Side-chain changes in a minibinder against an IS200-like transposase

The target was a transposase IS200-like domain-containing protein.

Target sequence: MEYQTNSHCKHLIALHLILVVKYRKQLLFGDMGEFVKQAVLDISDSSDFSVEEIEVDKDHIHILLMISPRYTIGQHVRRIKQQTNKLIWKRYPSLKKQFWIENTFWSDGYFVCSVGNASADTIRKYIKEKG

Starting binder sequence: MYKERLLAVLRNKSLTSEEAYKKLIEILKEAHDSGVSFEELTEIINEVIKEVPSIANDFDENSENPEFQRMFAVQFLKAMLRDAIRDLKKYLSQ

Predicted complex (target, then binder):
């Protein structure tokens, strides 16, 4: 197969994403923590991002994402939040009762930072230590 | 007065983040019920946010990666304060 086009915009951007459980509820551990991590991985299989590292810590989740610049950071985050929320409510329907004001598992905000080559290893190490 | 009570919650290392969040909401709701406007609450929250880097240093213990841990702690505490006032506003608009 011949590659006949030159593309000079084949960049993957490394992001450290942190999502926080609404009201800081301490839910991401044990079986539920493993379920939510797997949900993110399953979503990534059908999405324009990949997961390099992922770990939970009770009220938040750390994800090292690789994205292309085709979609904005906010678009990726919204997809992750919406799809995990759907899966969580399906798996844990009684849990929804604890989310009175809004039927959303995640806090409105999120944390993201771009990761350069030098700091990516530091973040990978930090995330692995959460496990 | 309310600023110092909010800072005391953030400095209390024996609280989980869930307990801290609940206490922040209670203090902000008490202030609002007593006549403090959302504009004033936002100003108080912004002043508390200025103290977060100092508070985050108090939580930096024997981490192998203290600079990253401090950066995360700073962002986490700032977000909790912003969430508390945002969530209170949504609650009261129902």
């Amino acid at each position: 197969m011949e590659y006949q086009t030159n593309s000079h915009c084949k960049h993957l951007i490394a992001l450290h994403l942190i999502l926080v459980v609404k009201y800081r509820k301490q839910l991401l551990f044990g079986d539920m923590g493993e379920f939510v991590k797997q949900a993110v991985l399953d979503i990534s299989d059908s999405s324009d991002f990949s997961v390099e590292e992922i770990e939970v810590d009770k009220d938040h989740i750390h994800i090292l994402l690789m994205i292309s610049p085709r979609y904005t950071i906010g678009q990726h985050v919204r997809r992750i939040k919406q799809q995990t929320n759907k899966l969580i409510w399906k798996r844990y329907p009684s849990l929804k009762k604890q989310f009175w004001i809004e039927n959303t598992f995640w806090s409105d905000g999120y944390f993201v930072c771009s990761v350069g080559n030098a700091s990516a290893d530091t973040i990978r190490k930090y995330i692995k230590e959460k496990g | 007065m309310y600023k110092e009570r909010l800072l005391a919650v953030l400095r209390n290392k024996s609280l989980t983040s869930e307990e801290a969040y609940k206490k922040l909401i209670e203090i902000l709701k008490e202030a609002h019920d007593s006549g403090v406007s959302f504009e004033e609450l936002t100003e108080i929250i912004n002043e508390v946010i200025k103290e977060v880097p100092s508070i985050a240093n108090d939580f930096d213990e024997n981490s192998e990666n203290p600079e990253f841990q401090r950066m995360f702690a700073v962002q986490f505490l700032k977000a909790m304060l912003r969430d508390a006032i945002r969530d209170l506003k949504k609650y009261l608009s129902q």

None of these binders was made or assayed, so every structure and every effect on binding is a prediction.

Round 1 applied F68W/F76Q to the starting design, the first incumbent. Both phenylalanines sat in binder helix 4, where F68 lay against target H16, I123 and Y126, and F76 against target V20, R24, D59 and F111. Predicted binding was about unchanged, and the pair was not kept. W68 still met target H16 and Y126, while Q76 only grazed the surface. Another large aromatic thus seemed acceptable at binder position 68, although opposing effects of the two mutations could have cancelled.

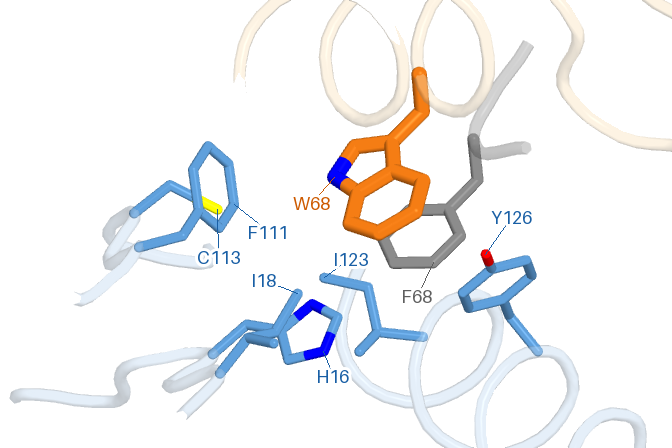
F68W among target H16, I18, F111, C113, I123 and Y126, with the old side chain in gray, the new one in orange and the target's residues in blue. Only one of the repeated predictions is pictured each time, with dashes for its possible hydrogen bonds; a bond that most other predictions lack is treated as absent in the text.

Round 2 tried S17V/Q94K. S17, in binder helix 2, touched target R24 and hydrogen-bonded to target Q26 and D59, while the terminal Q94 only brushed target I101. The pair was predicted to diminish binding severely. V17 still touched target R24 but made no hydrogen bonds, and K94 had no lasting contact. The binder shifted, and its E18 and Y21 came away from target R24. Valine has no hydroxyl, so the loss of a polar anchor was a likely cause.

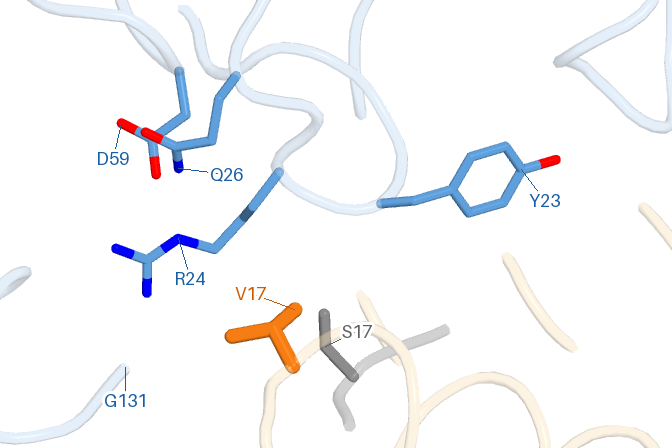
S17V with target Y23, R24, Q26, D59 and G131.

Round 3 introduced N65K/D87N. The binder's loop residue N65 skimmed target T122 and Y126, and D87 in helix 4 formed a salt bridge with target K22 while lying near the like-charged target D108. These mutations were expected to hurt badly. The variant could not be placed reliably on the target, so it offered no contacts to interpret. Removing the charge that paired with target K22 may have mattered, but N65K could also have contributed.

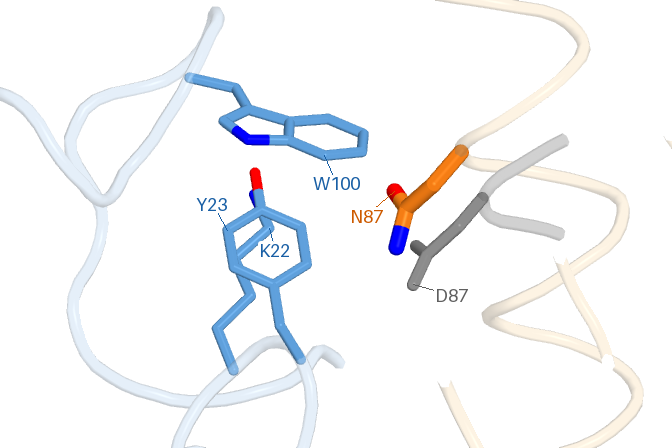
D87N with target K22, Y23 and W100.

Round 4 combined S17L/F72L, replacing the binder's hydrogen-bonding serine and a helix 4 ring that rested on target I18, H60 and H62. A large drop in binding was predicted. L17 kept only its contact with target R24, and L72 lay against target I18, F111 and Y126, away from the histidines. As in round 2, binder E18 and Y21 lost hold of target R24. This repetition suggested that serine's hydrogen bonds helped position helix 2, though neither round changed the serine alone.

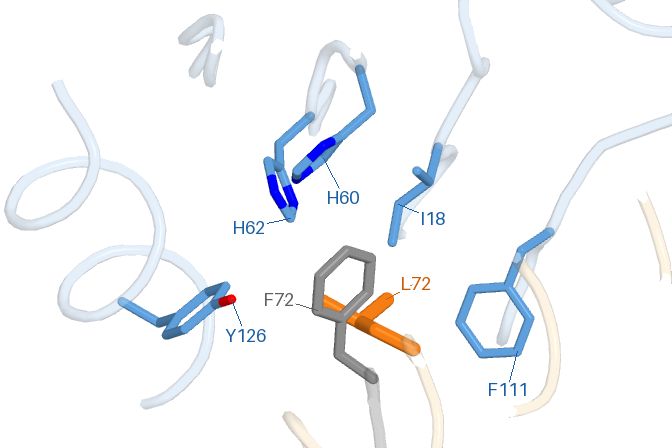
F72L with target I18, H60, H62, F111 and Y126.

In round 5 the mutations were F68N/Q75V, both in binder helix 4. F68 had touched target H16, I123 and Y126, and Q75 had leaned on target F111. The combination was expected to hurt greatly. V75 still reached target F111, but N68 made no consistent contact. Since tryptophan had been tolerated at position 68, the likeliest reading was that a small polar amide could not cover a patch suited to a large ring.

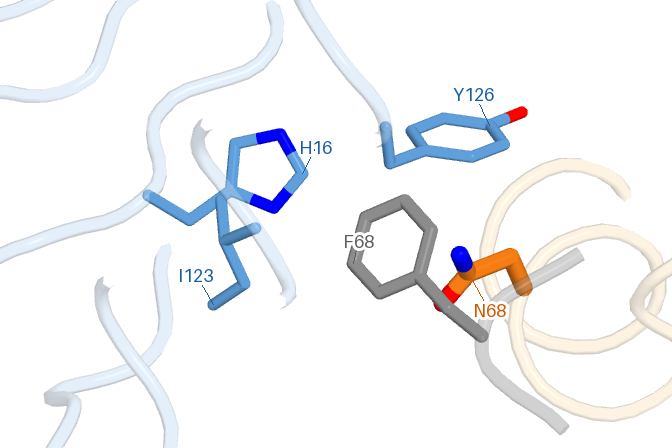
F68N with target H16, I123 and Y126.

Round 6 tested E64D/A79V. E64, in a binder loop, sat close to the like-charged target E129, and A79 in helix 4 touched target F111. The pair was predicted to leave binding much as it was, and the incumbent stayed. D64 remained near target E129, and V79 touched target G109 instead of F111. Shortening the acid preserved its charge, so any repulsion probably persisted.

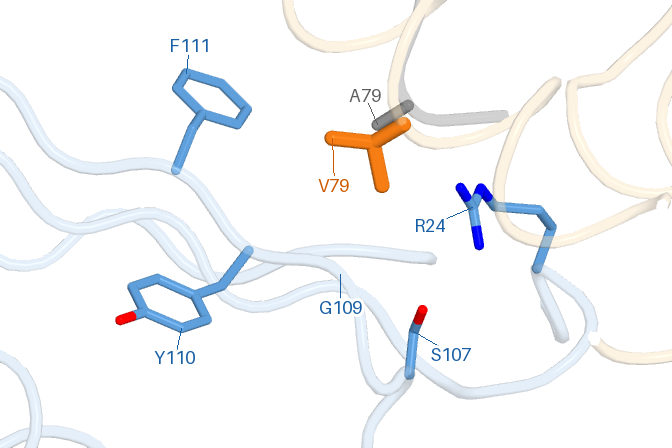
A79V with target R24, S107, G109, Y110 and F111.

Round 7 brought Y21M/D87R. Y21 in binder helix 2 rested against target Y23 and R24, and binder D87 paired with target K22. The variant was predicted to diminish binding sharply, leaving the starting design as the incumbent. No dependable bound arrangement emerged, so contacts could not explain the result. Arginine near target K22 could be repulsive, and both variants lacking D87 had fared very poorly, but each carried a second mutation.

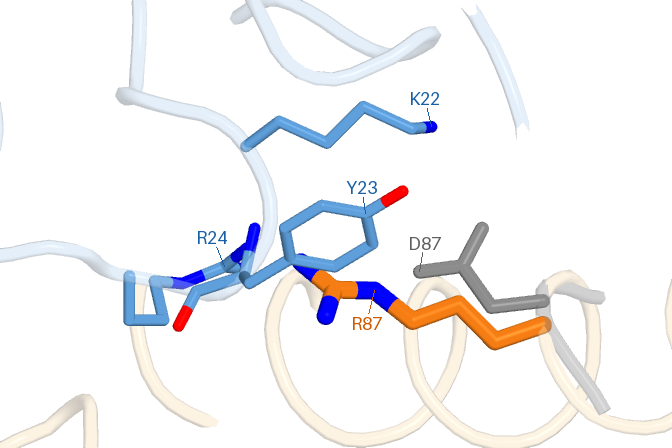
D87R, with the variant laid onto the earlier design's pose, beside target K22, Y23 and R24.

Round 8 made V74I/R86K in binder helix 4. V74 had no regular contact with the target, and R86 lay against target D108. Together the mutations were expected to help, and the variant became the incumbent. K86 formed a salt bridge with target D108, perhaps because lysine placed its charge better than arginine had. I74 stayed out of the interface, although an effect on the binder's own packing could not be excluded.

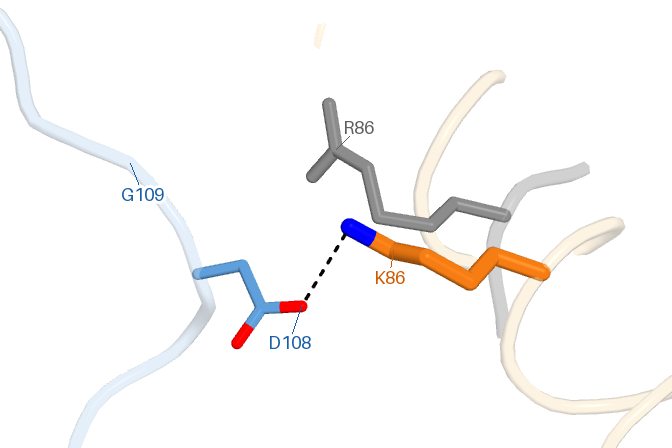
R86K with target D108 and G109.

Round 9 made the single mutation Q75W, at a helix 4 position where the binder's glutamine touched target F111. It was predicted to boost binding and was carried forward. W75 spread across target V20, Y110 and F111. Binder F68 also gained contact with target F111 and C113, while binder A79 left F111. The broad indole ring probably buried nonpolar surface that glutamine had left uncovered.

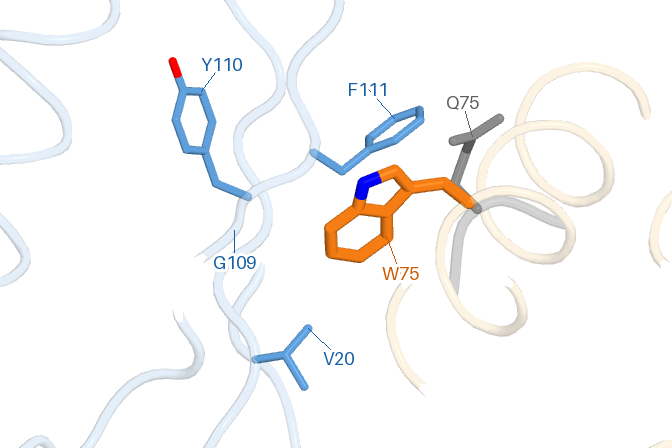
Q75W with target V20, G109, Y110 and F111.

Round 10 tried E18D/W75F. E18 in binder helix 2 lay along target R24, K25 and Q26 and hydrogen-bonded to the Q26 backbone, while W75 covered target V20, Y110 and F111. The pair was expected to hurt and was dropped. D18 lost the hydrogen bond and the contact with target K25. F75 kept the same neighbors, but binder F68 withdrew from target I18 and C113. Either the shorter acid or the smaller ring could have been responsible.

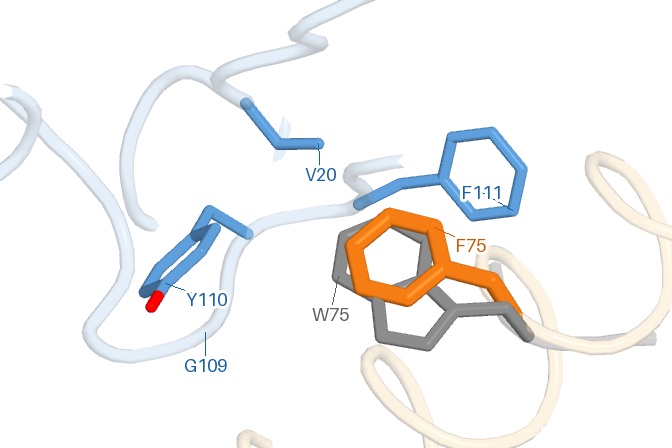
W75F with target V20, G109, Y110 and F111.

Round 11 paired the same acid swap with a different partner, as E18D/M71P. Binder E18 had the contacts just described, and M71 in helix 4 only just reached target F111. Little change in binding was predicted, so the incumbent remained. D18 again lost its hydrogen bond, P71 settled against target F111, and binder Q69 gained a hydrogen bond to target Y126. This pointed toward W75F as the costly mutation in round 10, unless the new contacts here had masked a penalty from E18D.

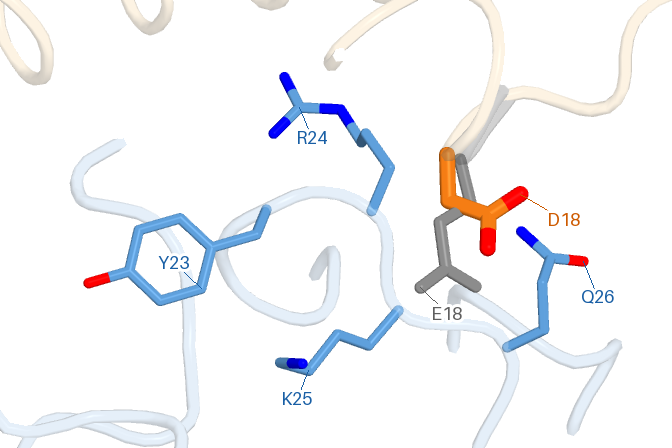
E18D with target Y23, R24, K25 and Q26.

Round 12 introduced E64L/A79E. The binder's loop residue E64 still faced target E129, and A79 in helix 4 now lightly touched target R24. The pair was predicted to boost binding, and both mutations entered the incumbent. L64 nestled against target K125 and E129, E79 merely brushed target R24 and G109, and binder W75 extended to target G109. Leucine plausibly removed a repulsion that aspartate had preserved in round 6, while resting on the hydrocarbon parts of the charged side chains. A longer-range attraction between E79 and target R24 may also have contributed.

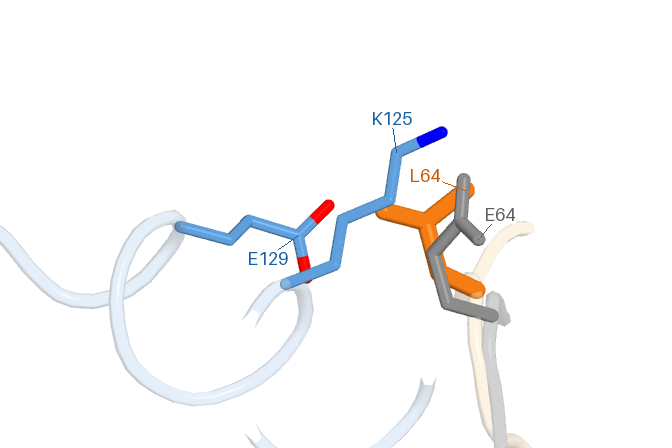
E64L with target K125 and E129.

Round 13 tested E26K/D58F, in binder helices 2 and 3 respectively. Neither original residue was in sustained contact with the target. The mutations were expected to be roughly neutral and were not retained. K26 and F58 also stayed clear of the target, which was probably why such drastic chemical changes mattered so little.

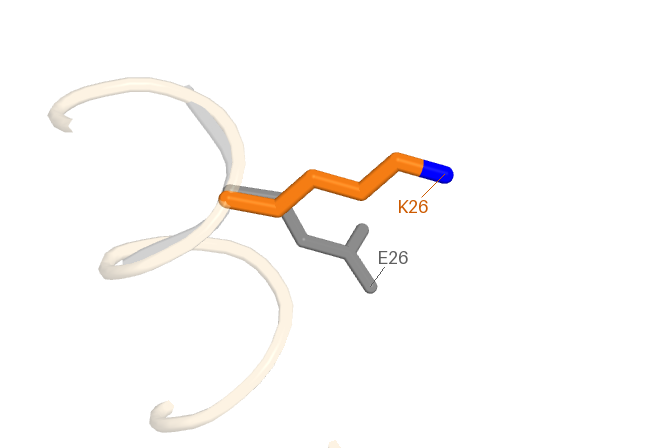
E26K, with no target residue close enough to be drawn.

Round 14 made Y21Q alone, replacing the ring in binder helix 2 that lay against target Y23 and R24. This was predicted to diminish binding, and the tyrosine stayed. Q21 kept both neighbors and even hydrogen-bonded to target R24, while binder W75 lost touch with target G109. A flat aromatic face suits both a neighboring tyrosine and an arginine, and the added hydrogen bond apparently did not make up for its loss.

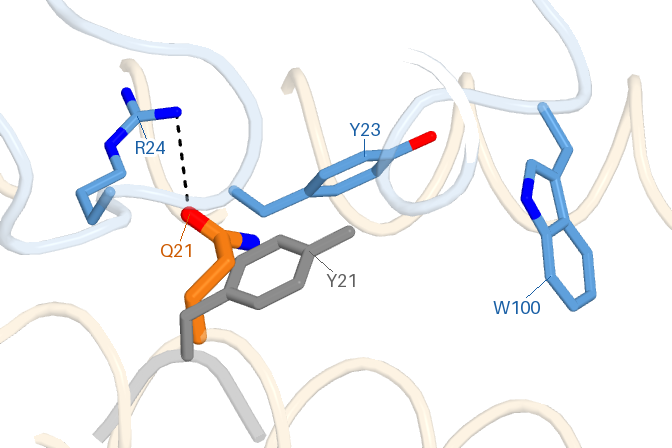
Y21Q with target Y23, R24 and W100.

Round 15 tried F72D in binder helix 4, where the phenylalanine rested on target I18 and H60. The mutation was expected to hurt and was set aside. D72 touched target I18 and hydrogen-bonded to target Y126 but no longer reached H60. Binder F68 moved off target H16, I18 and F111 toward I123. Placing a charge on a largely nonpolar patch and disturbing the adjacent ring probably outweighed the new hydrogen bonds, which included those from binder S63 and the L64 backbone to target E129.

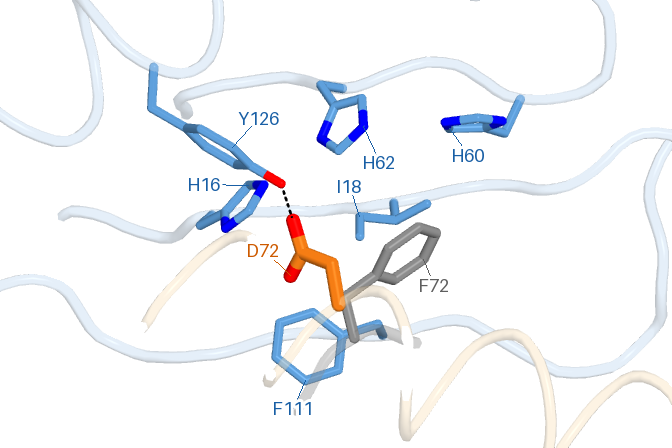
F72D with target H16, I18, H60, H62, F111 and Y126.

Round 16 tested W75Y in binder helix 4, where the tryptophan covered target V20, G109, Y110 and F111. Tyrosine was predicted to diminish binding and was not adopted. Y75 stayed on target Y110 and F111 and hydrogen-bonded to the Y110 backbone, but it lost target V20 and G109. Taken with the glutamine and phenylalanine variants, this suggested that the site rewarded the full breadth of tryptophan's ring system.

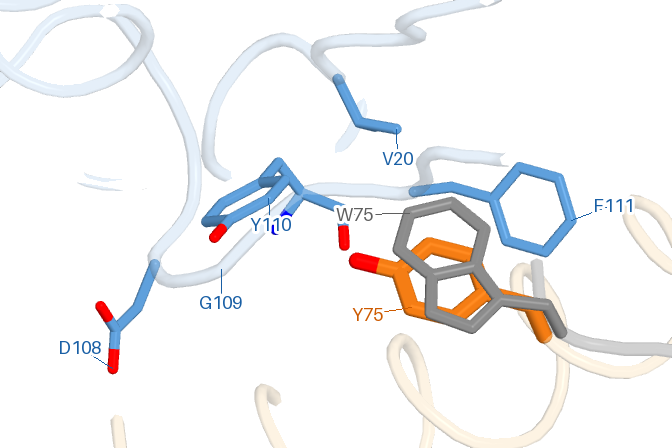
W75Y with target V20, D108, G109, Y110 and F111.

The best design overall was the incumbent from round 12, which carried E64L/V74I/Q75W/A79E/R86K. It had a confidently modelled interface and was predicted to bind far better than the starting design.

Final binder sequence: MYKERLLAVLRNKSLTSEEAYKKLIEILKEAHDSGVSFEELTEIINEVIKEVPSIANDFDENSLNPEFQRMFAIWFLKEMLRDAIKDLKKYLSQ

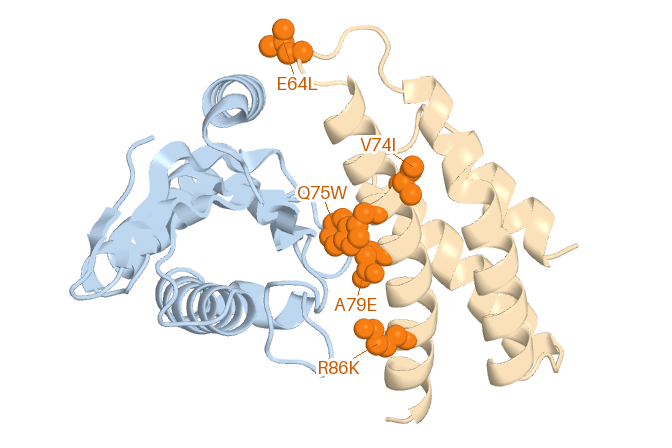
The whole final complex, with the target in pale blue, the binder in pale orange and the side chains that differ from the start as orange spheres.

Against this target, the predictions favored a row of aromatic side chains on binder helix 4. Tryptophan at position 75, over target V20, G109, Y110 and F111, was the only gain traced to a single mutation. Beside it, they favored phenylalanine at 72, against target I18 and H60, and a large ring at 68, against target H16, Y126 and their neighbors. Binder F76 also sat in the interface, though glutamine there was tolerated alongside F68W. On binder helix 2, the preferred residues were serine at 17, hydrogen-bonded to target Q26 and D59, and tyrosine at 21, against target Y23 and R24. Binder E18, M80 and a salt bridge from D83 further enclosed target R24, although positions 80 and 83 were never varied.

At the edges, where the evidence came from paired mutations, the predictions favored leucine at binder position 64 beside target K125 and E129, lysine at 86 opposite target D108, and retention of aspartate at 87. They argued against nonpolar replacements for binder S17, an acid facing target E129, and smaller or more polar substitutes for the binder's rings at 21, 68, 72 and 75, even when the substitute added a hydrogen bond.